# A nanobody interface on a WYL domain-containing protein

The target is a WYL domain-containing protein from Bacillaceae, possibly a single domain of it. The site lies mostly on its β-strands and mixes hydrophobic, polar and charged side chains.

Target sequence: MNQLLEQYRVARIPIEMIYMANDGSITHRNIMALHINNKTMTAFCYLRQTKRTFLLENILSFRPLKKKYVNEVI

Starting nanobody: QVQLVESGGGLVQPGGSLRLSCAASGFTFDDDVEIWVRQAPGKGPEWIAYIEPETPTLRDDSTKGRFTISRDNAKNTLYLQMTSLKPEDTALYYCARIGWGPGGFEYRGPGTQVTVSS

Predicted starting complex, target first:
Amino acid sequence: MNQLLEQYRVARIPIEMIYMANDGSITHRNIMALHINNKTMTAFCYLRQTKRTFLLENILSFRPLKKKYVNEVI
Amino acid sequence: QVQLVESGGGLVQPGGSLRLSCAASGFTFDDDVEIWVRQAPGKGPEWIAYIEPETPTLRDDSTKGRFTISRDNAKNTLYLQMTSLKPEDTALYYCARIGWGPGGFEYRGPGTQVTVSS
């Protein structure tokens, strides 16, 4: 489990991340982390307005969504 | 218009070295992530390394100590230096470039083939 992701989940901090999907596409995503276990993160995806499950090993990089972007994204 | 074009692949013997390049044209950005991914025949894609401004990251489980990622800002070119190549490194290698922030961009090149064989 990634400790930094868990800190953001607990604090309810929206994040942006770079993720590699199963088909090899690499995408930018804005999410709110909901549940994190040893292998996966379940998160609310703001673009799709739905919950999605992501493989932790395919999360390349992530950071808190800057406050100046929150109204545009959320 | 944006293009990413990889080069530097080819046939190399086990233990050999290659340097892959990914030349970008049509944009300059300072808040993005540049990534190398490979896909071997019959296997799923595997990210190998990525670089953010001033910070490289290498995937430890498949390429530990053998690969180095870097970029030349003047040439807008991303590099992957590969050494001690093994037959299991045989794959199509492609680069991707992803912008942070709302409306961020997502670009990917067509890839260059690396074949490691005696």
């Amino acid at each position: 489990m990634n400790q930094l992701l868990e800190q953001y989940r607990v604090a309810r901090i929206p994040i942006e991340m770079i993720y590699m999907a199963n088909d090899g596409s690499i995408t930018h995503r804005n999410i709110m982390a909901l549940h994190i276990n040893n292998k996966t993160m379940t998160a609310f995806c703001y673009l799709r307005q739905t919950k999605r499950t992501f493989l932790l090993e395919n999360i390349l990089s992530f950071r808190p969504l800057k406050k100046k972007y929150v109204n545009e994204v959320i | 218009q944006v293009q990413l074009v990889e080069s530097g692949g080819g046939l190399v013997q086990p233990g050999g070295s290659l340097r892959l390049s990914c030349a970008a044209s049509g944009f300059t950005f300072d808040d993005d992530v540049e990534i190398w991914v490979r896909q071997a025949p019959g296997k799923g894609p595997e990210w190998i390394a990525y670089i953010e401004p001033e910070t490289p990251t290498l995937r430890d489980d498949s390429t530990k100590g053998r690969f180095t990622i870097s970029r030349d800002n003047a040439k807008n070119t991303l590099y992957l230096q590969m050494t001690s190549l093994k037959p299991e490194d045989t794959a199509l290698y492609y680069c991707a470039r992803i912008g942070w922030g709302p409306g961020g961009f997502e670009y990917r090149g067509p890839g260059t083939q690396v074949t490691v064989s005696s």

Nothing here is assayed: all structures and effects on binding are a model's predictions. Numbering is sequential along each chain, not by an antibody scheme. Residues belong to the binder unless marked as the target's.

## The CDR loops against the target's strands

Q: In CDR3, the Gly101 backbone hydrogen-bonds to target Glu16, and Pro102 rests against target Tyr69, Glu72 and Val73. Does Gly101His with Pro102Tyr strengthen the binder's hold?

A: No, predicted binding gets much weaker than for the starting design. The variant cannot be placed reliably. Replacing flexible glycine and rigid proline together may reshape the loop.

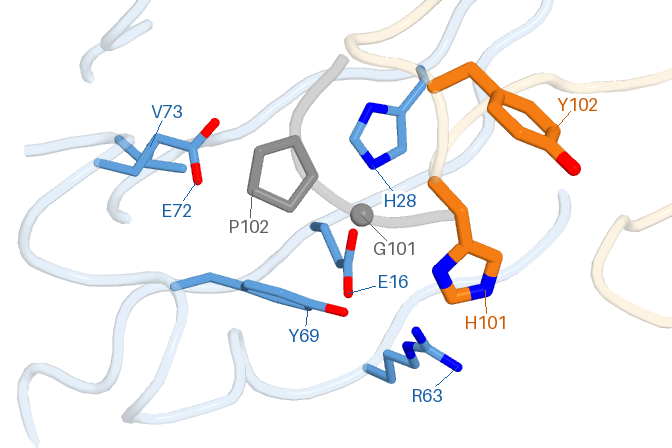
Gly101His and Pro102Tyr laid onto the earlier pose, with old side chains gray, new ones orange, and target residues, including Glu16 and Tyr69, blue. These views use one predicted model apiece and draw its polar contacts as dashes; only those that persist from model to model count as bonds in the text.

Q: Tyr50 touches target Leu60 and Ser61, hydrogen-bonding to the former's backbone, while Ile98 meets target Ile18, Ile26 and His28. True or false: Tyr50Leu with Ile98Leu binds less tightly than the best design so far.

A: True, it is predicted to bind less tightly. Its contacts are uncertain, but leucine lacks tyrosine's hydrogen-bonding hydroxyl, which may contribute.

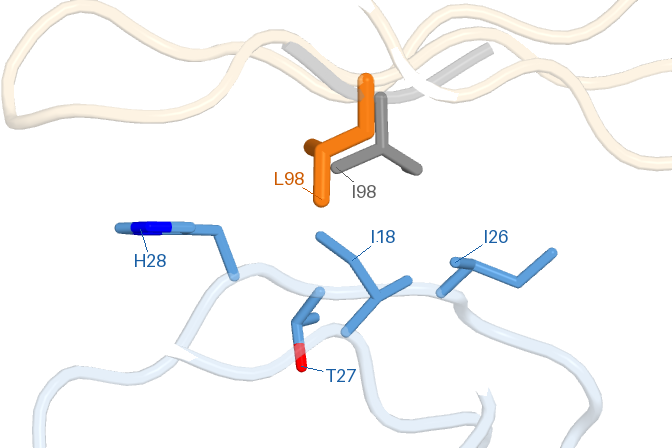
Ile98Leu beside target Ile18, Ile26, Thr27 and His28.

Q: Glu52 in CDR2 hydrogen-bonds to target Ser61. Does Glu52Asp make the association less stable?

A: Yes, the modelled association becomes less stable, with no dependable pose. Aspartate keeps the charge but may reach poorly from this version of the loop.

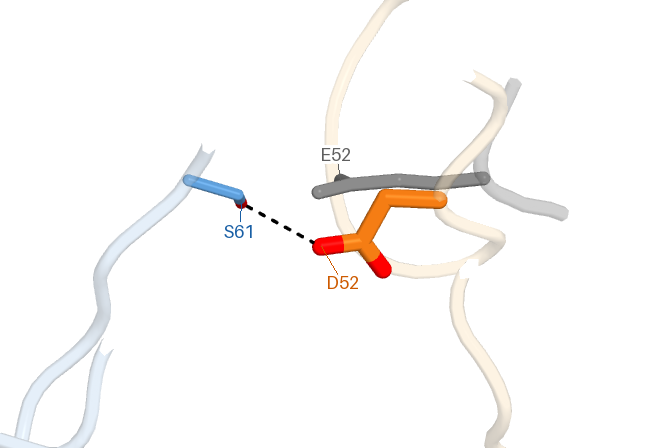
Glu52Asp beside target Ser61.

Q: Tyr50 lies against target Leu60 and Ser61, and Ile98 against target Ile18, Ile26 and His28. How does Tyr50Asn with Ile98Phe affect recognition?

A: Predicted recognition suffers. The geometry is unresolved, though asparagine may leave a gap or phenylalanine may crowd its neighbours.

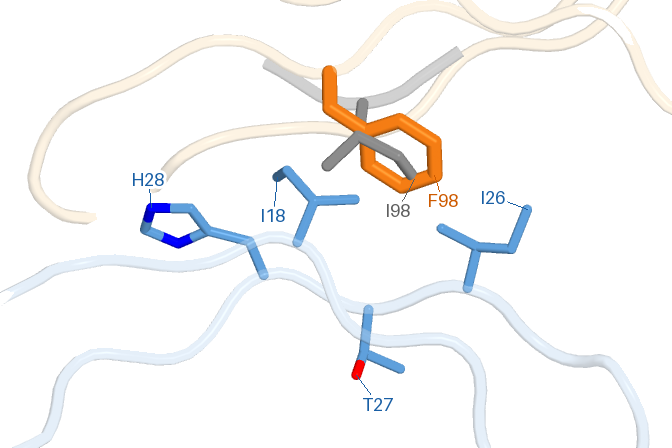
Ile98Phe with target Ile18, Ile26, Thr27 and His28.

Q: Glu52 bonds to target Ser61, while Glu106 touches target Thr27 and hydrogen-bonds to the target's His28 backbone. Is Glu52Tyr with Glu106Lys an improvement or a regression?

A: A large regression in computed binding. No trustworthy pose emerges, and added bulk, reversed charge or both could be responsible.

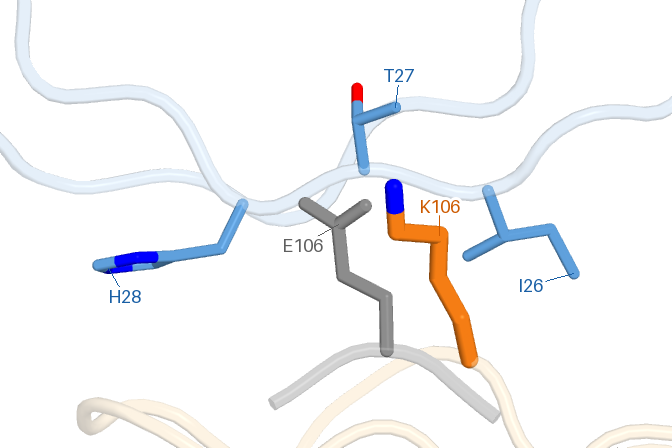
Glu106Lys near target Ile26, Thr27 and His28.

Q: Val33 and Ile98 both touch target Ile18. Does Val33Ile with Ile98Leu strengthen binding?

A: No, binding is expected to weaken. The new contacts are unclear, but both substitutions stay hydrophobic, suggesting that shape matters here.

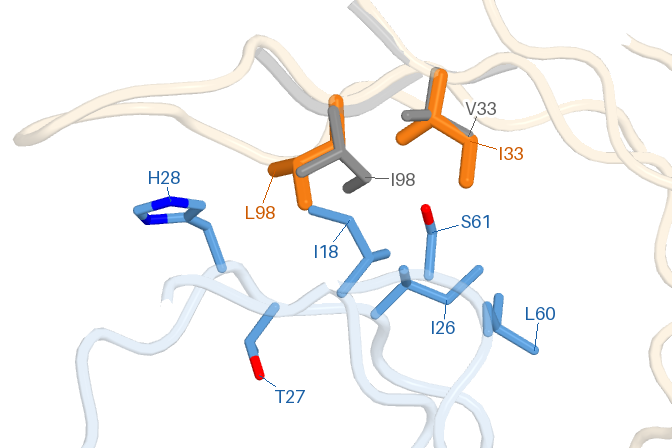
Val33Ile and Ile98Leu among target Ile18, Ile26, His28 and Leu60.

## The middle of CDR3 and the salt bridges

Q: Trp100 contacts target Glu16, Met17, Ile18, His28, Ser61, Phe62 and Arg63. True or false: Trp100Asp binds less tightly than the best design so far.

A: True, predicted binding is far weaker. No reliable pose results, probably because a small charged group cannot replace a broad ring spanning several strands.

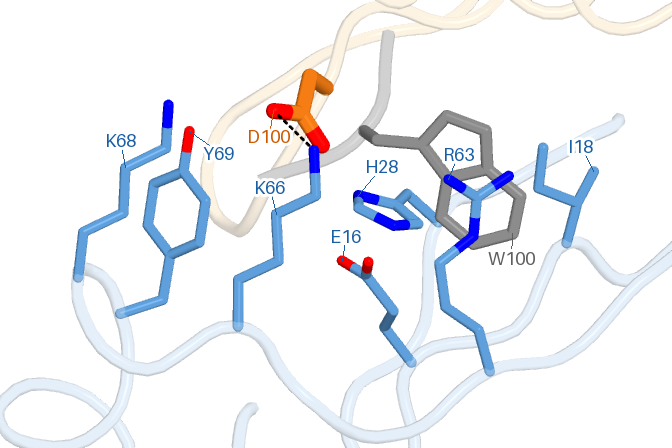
Trp100Asp with target residues including Glu16, Ile18, His28 and Arg63.

Q: Trp100 covers that same patch, and Gly101 bonds to target Glu16. Does Trp100Leu with Gly101Asp destabilise the association?

A: Yes, the computed association is much less stable, and its arrangement is uncertain. Leucine offers less surface than tryptophan, and aspartate may repel target Glu16.

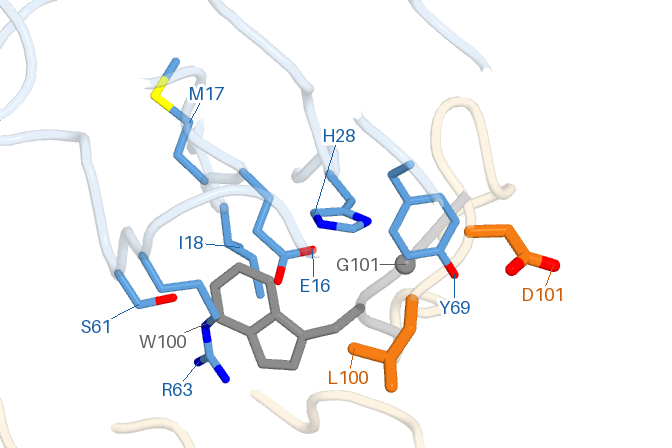
Trp100Leu and Gly101Asp near target Glu16, Ile18, His28 and Arg63.

Q: Arg59 forms a salt bridge with target Glu57, and Gly101 meets target Glu16. Can you help me understand how Arg59Leu with Gly101Asp affects recognition?

A: Modelled recognition suffers greatly. The binder finds no convincing position. Losing the bridge and adding negative charge near a target glutamate are both plausible causes.

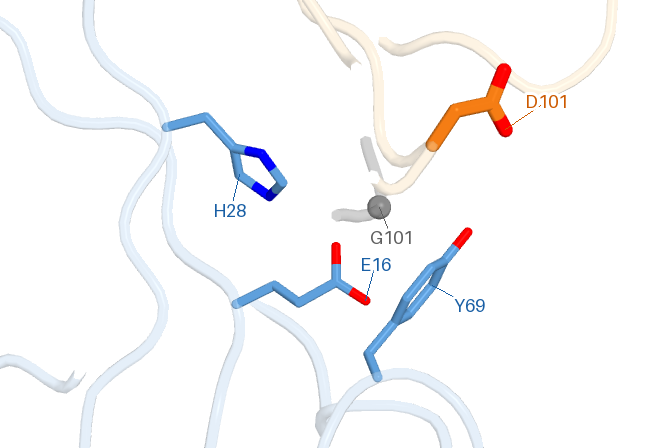
Gly101Asp beside target Glu16, His28 and Tyr69.

Q: Asp31 forms a salt bridge with target Arg63, and Ile98 sits against target Ile18, Ile26 and His28. Is Asp31Phe with Ile98Asn an improvement or a regression?

A: A predicted regression, so the starting design remains the best so far. The pose is unresolved, but this step removes a charge partner and makes a hydrophobic contact residue polar, and either could hurt.

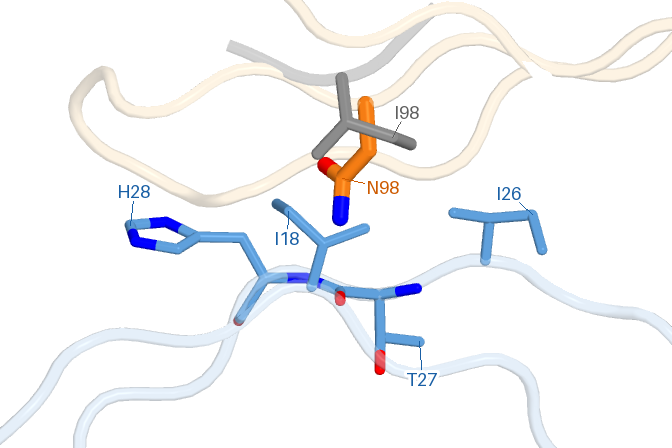
Ile98Asn with target Ile18, Ile26, Thr27 and His28.

## CDR2 and the surrounding polar contacts

Q: Pro53 and Glu54 make no lasting contact with the target. Does Pro53Asp with Glu54Asp strengthen the binder's hold?

A: Yes, predicted binding strengthens, and both substitutions are carried forward. Neither aspartate steadily touches the target, so the effect is probably indirect, perhaps through loop shape. Elsewhere, Ile98 gains target Thr27, Gly101 bonds to target His28, and Tyr50 leaves target Ser61. Glu106 trades target Thr27 and His28 for a hydrogen bond to the target's Ile26 backbone.

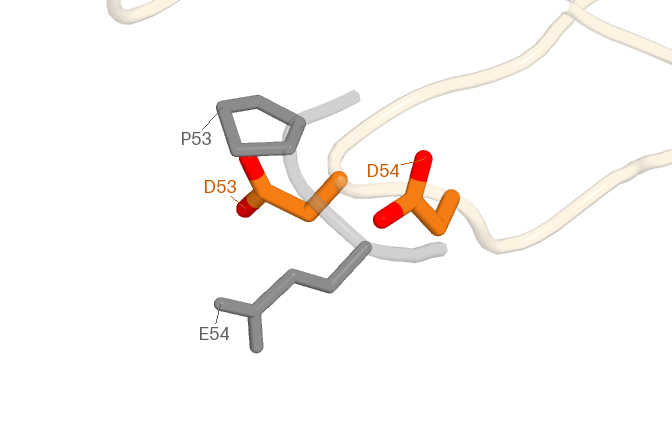
Pro53Asp and Glu54Asp, with no target residue close enough to draw.

Q: Arg59 pairs with target Glu57, and Glu106 now lies against target Ser25 and Ile26. True or false: Arg59Gly with Glu106Tyr binds less tightly than the best design so far.

A: True, it is computed to bind far less tightly. New contacts cannot be assigned, but the missing salt bridge or the bulky tyrosine could explain the loss.

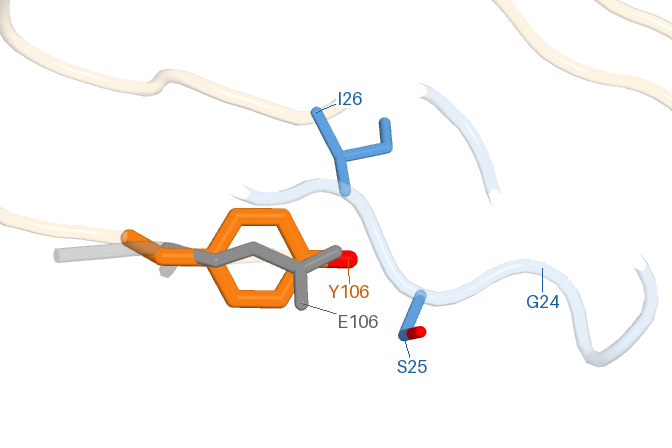
Glu106Tyr near target Gly24, Ser25 and Ile26.

Q: Glu52 still hydrogen-bonds to target Ser61. Does Glu52Gly make the association less stable?

A: Yes, predicted stability falls sharply. Gly52 has no steady contact, and Glu106 loses its bond to target Ile26. Removing the side chain that reaches target Ser61 is the likely cause, perhaps along with a looser loop.

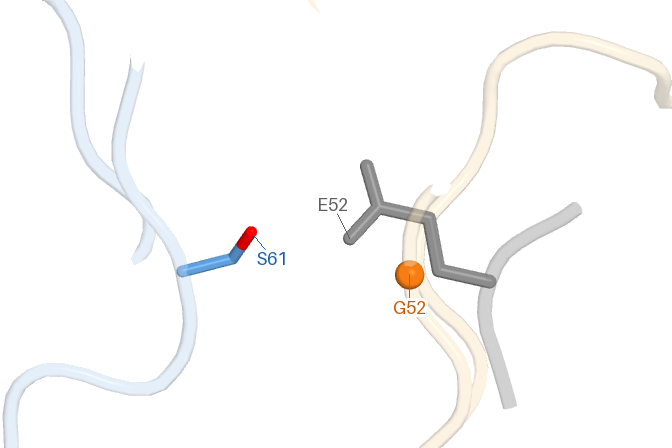
Glu52Gly beside target Ser61.

Q: With Asp53 and Asp54 in place and Glu52 bonded to target Ser61, what does Glu52Asp do to recognition?

A: Predicted recognition improves, and Asp52 is kept. It preserves the bond to target Ser61. Glu106 returns from target Ile26 to target Thr27 and His28, while Ile98 and Gly101 give up their recent gains. The same substitution fared worse beside Pro53 and Glu54, so the altered loop may position the shorter side chain better.

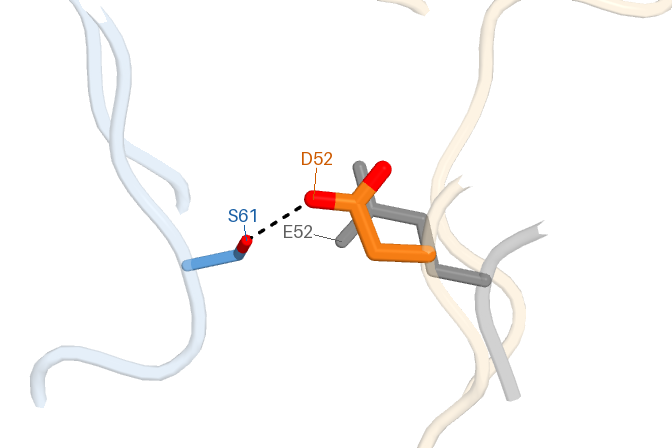
Glu52Asp with target Ser61.

Q: Thr28 in CDR1 has no steady target contact, and Asp52 bonds to target Ser61. Is Thr28Phe with Asp52Gly an improvement or a regression?

A: A large predicted regression. Neither new residue holds a contact, and several CDR3 contacts shift. The lost bond to target Ser61 echoes Glu52Gly, although Phe28 may also contribute.

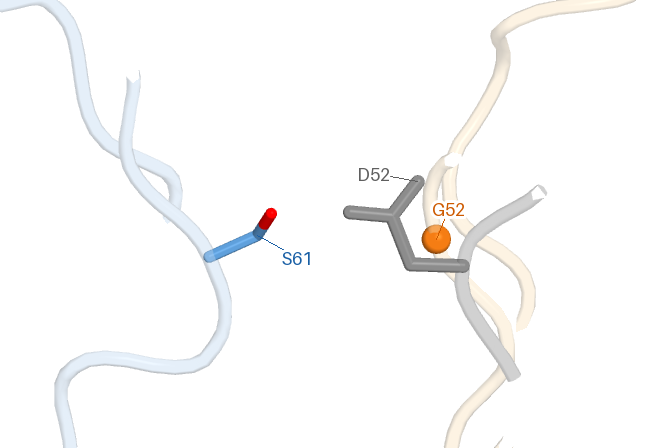
Asp52Gly beside target Ser61.

## CDR3 along the target's Ile26–His28 strand

Q: Gly101 bonds to target Glu16, while Glu106 touches target Thr27 and bonds to target His28. Does Gly101Phe with Glu106Ala strengthen binding?

A: Yes, modelled binding strengthens, and both substitutions are carried forward. The Phe101 backbone hydrogen-bonds to target His28. Ala106 rests against target Ile26, and their backbones hydrogen-bond. Pro45 also gains target Met20, while Pro102 loses target Glu72. CDR3 may pair better with this strand, but neither substitution can be credited alone.

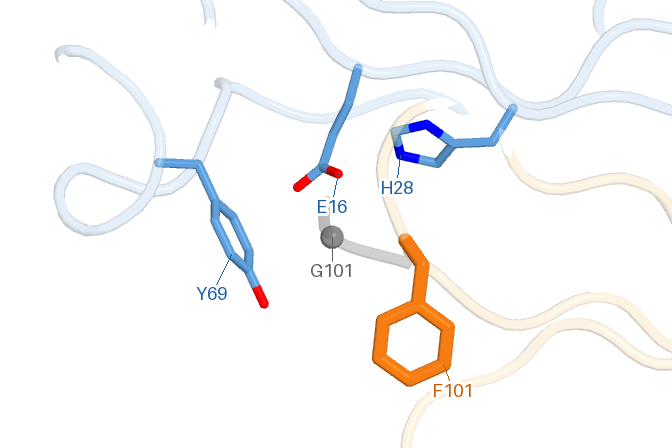
Gly101Phe near target Glu16, His28 and Tyr69.

Q: Gly104 pairs backbone to backbone with target His28, and Phe105 leans on target Thr27. True or false: Gly104Ser with Phe105Arg binds less tightly than the best design so far.

A: False; predicted binding is roughly equal, and the pair is not kept. Both contacts persist, and Val37 picks up target Met20. Backbone pairing probably depends little on these side chains.

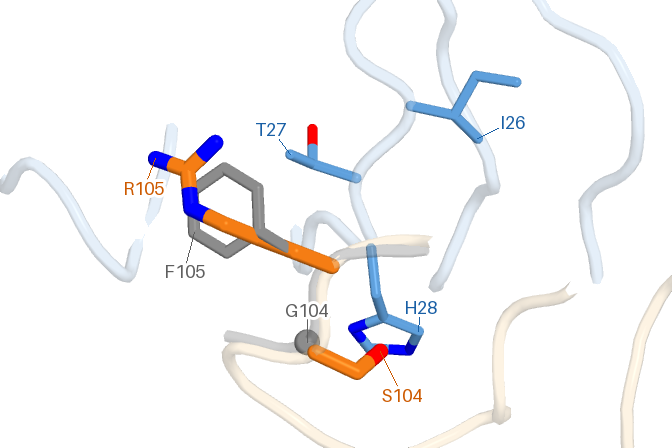
Gly104Ser and Phe105Arg along target Ile26, Thr27 and His28.

## The whole interface

The best design overall carries Glu52Asp, Pro53Asp, Glu54Asp, Gly101Phe and Glu106Ala. It is predicted to bind far better than the start, with a confidently modelled interface.

Final sequence: QVQLVESGGGLVQPGGSLRLSCAASGFTFDDDVEIWVRQAPGKGPEWIAYIDDDTPTLRDDSTKGRFTISRDNAKNTLYLQMTSLKPEDTALYYCARIGWFPGGFAYRGPGTQVTVSS

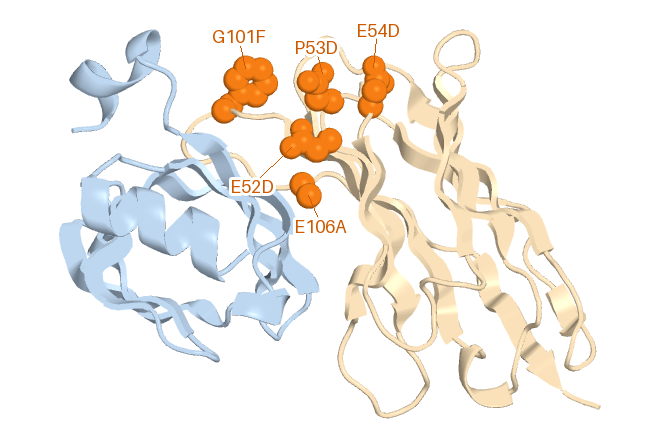
The final complex, with the target pale blue, the binder pale orange, and side chains that differ from the start as orange spheres.

The predictions favor a broad aromatic ring at position 100, where tryptophan spans the target's strands, and a hydrogen-bonding side chain at 52 facing target Ser61. Aspartate does best there alongside Asp53 and Asp54, whereas glutamate does better in the starting loop. They also favor Phe101 together with small Ala106, with the CDR3 backbone bonded to target Ile26 and His28. Positions 104 and 105 appear more tolerant.

Around these, Ile35, Trp47, Tyr50 and Ile98 cover the target's hydrophobic Ile18, Met20, Ile26 and Leu60, while Asp31 and Arg59 pair with target Arg63 and Glu57. Every change at 31, 50, 59 or 98 lowers predicted binding, though always with a second substitution, so their individual importance is inferred.

The clearest things to avoid are aspartate at 100 and glycine at 52. Paired steps also argue, less directly, against aspartate at 101 and lysine or tyrosine at 106.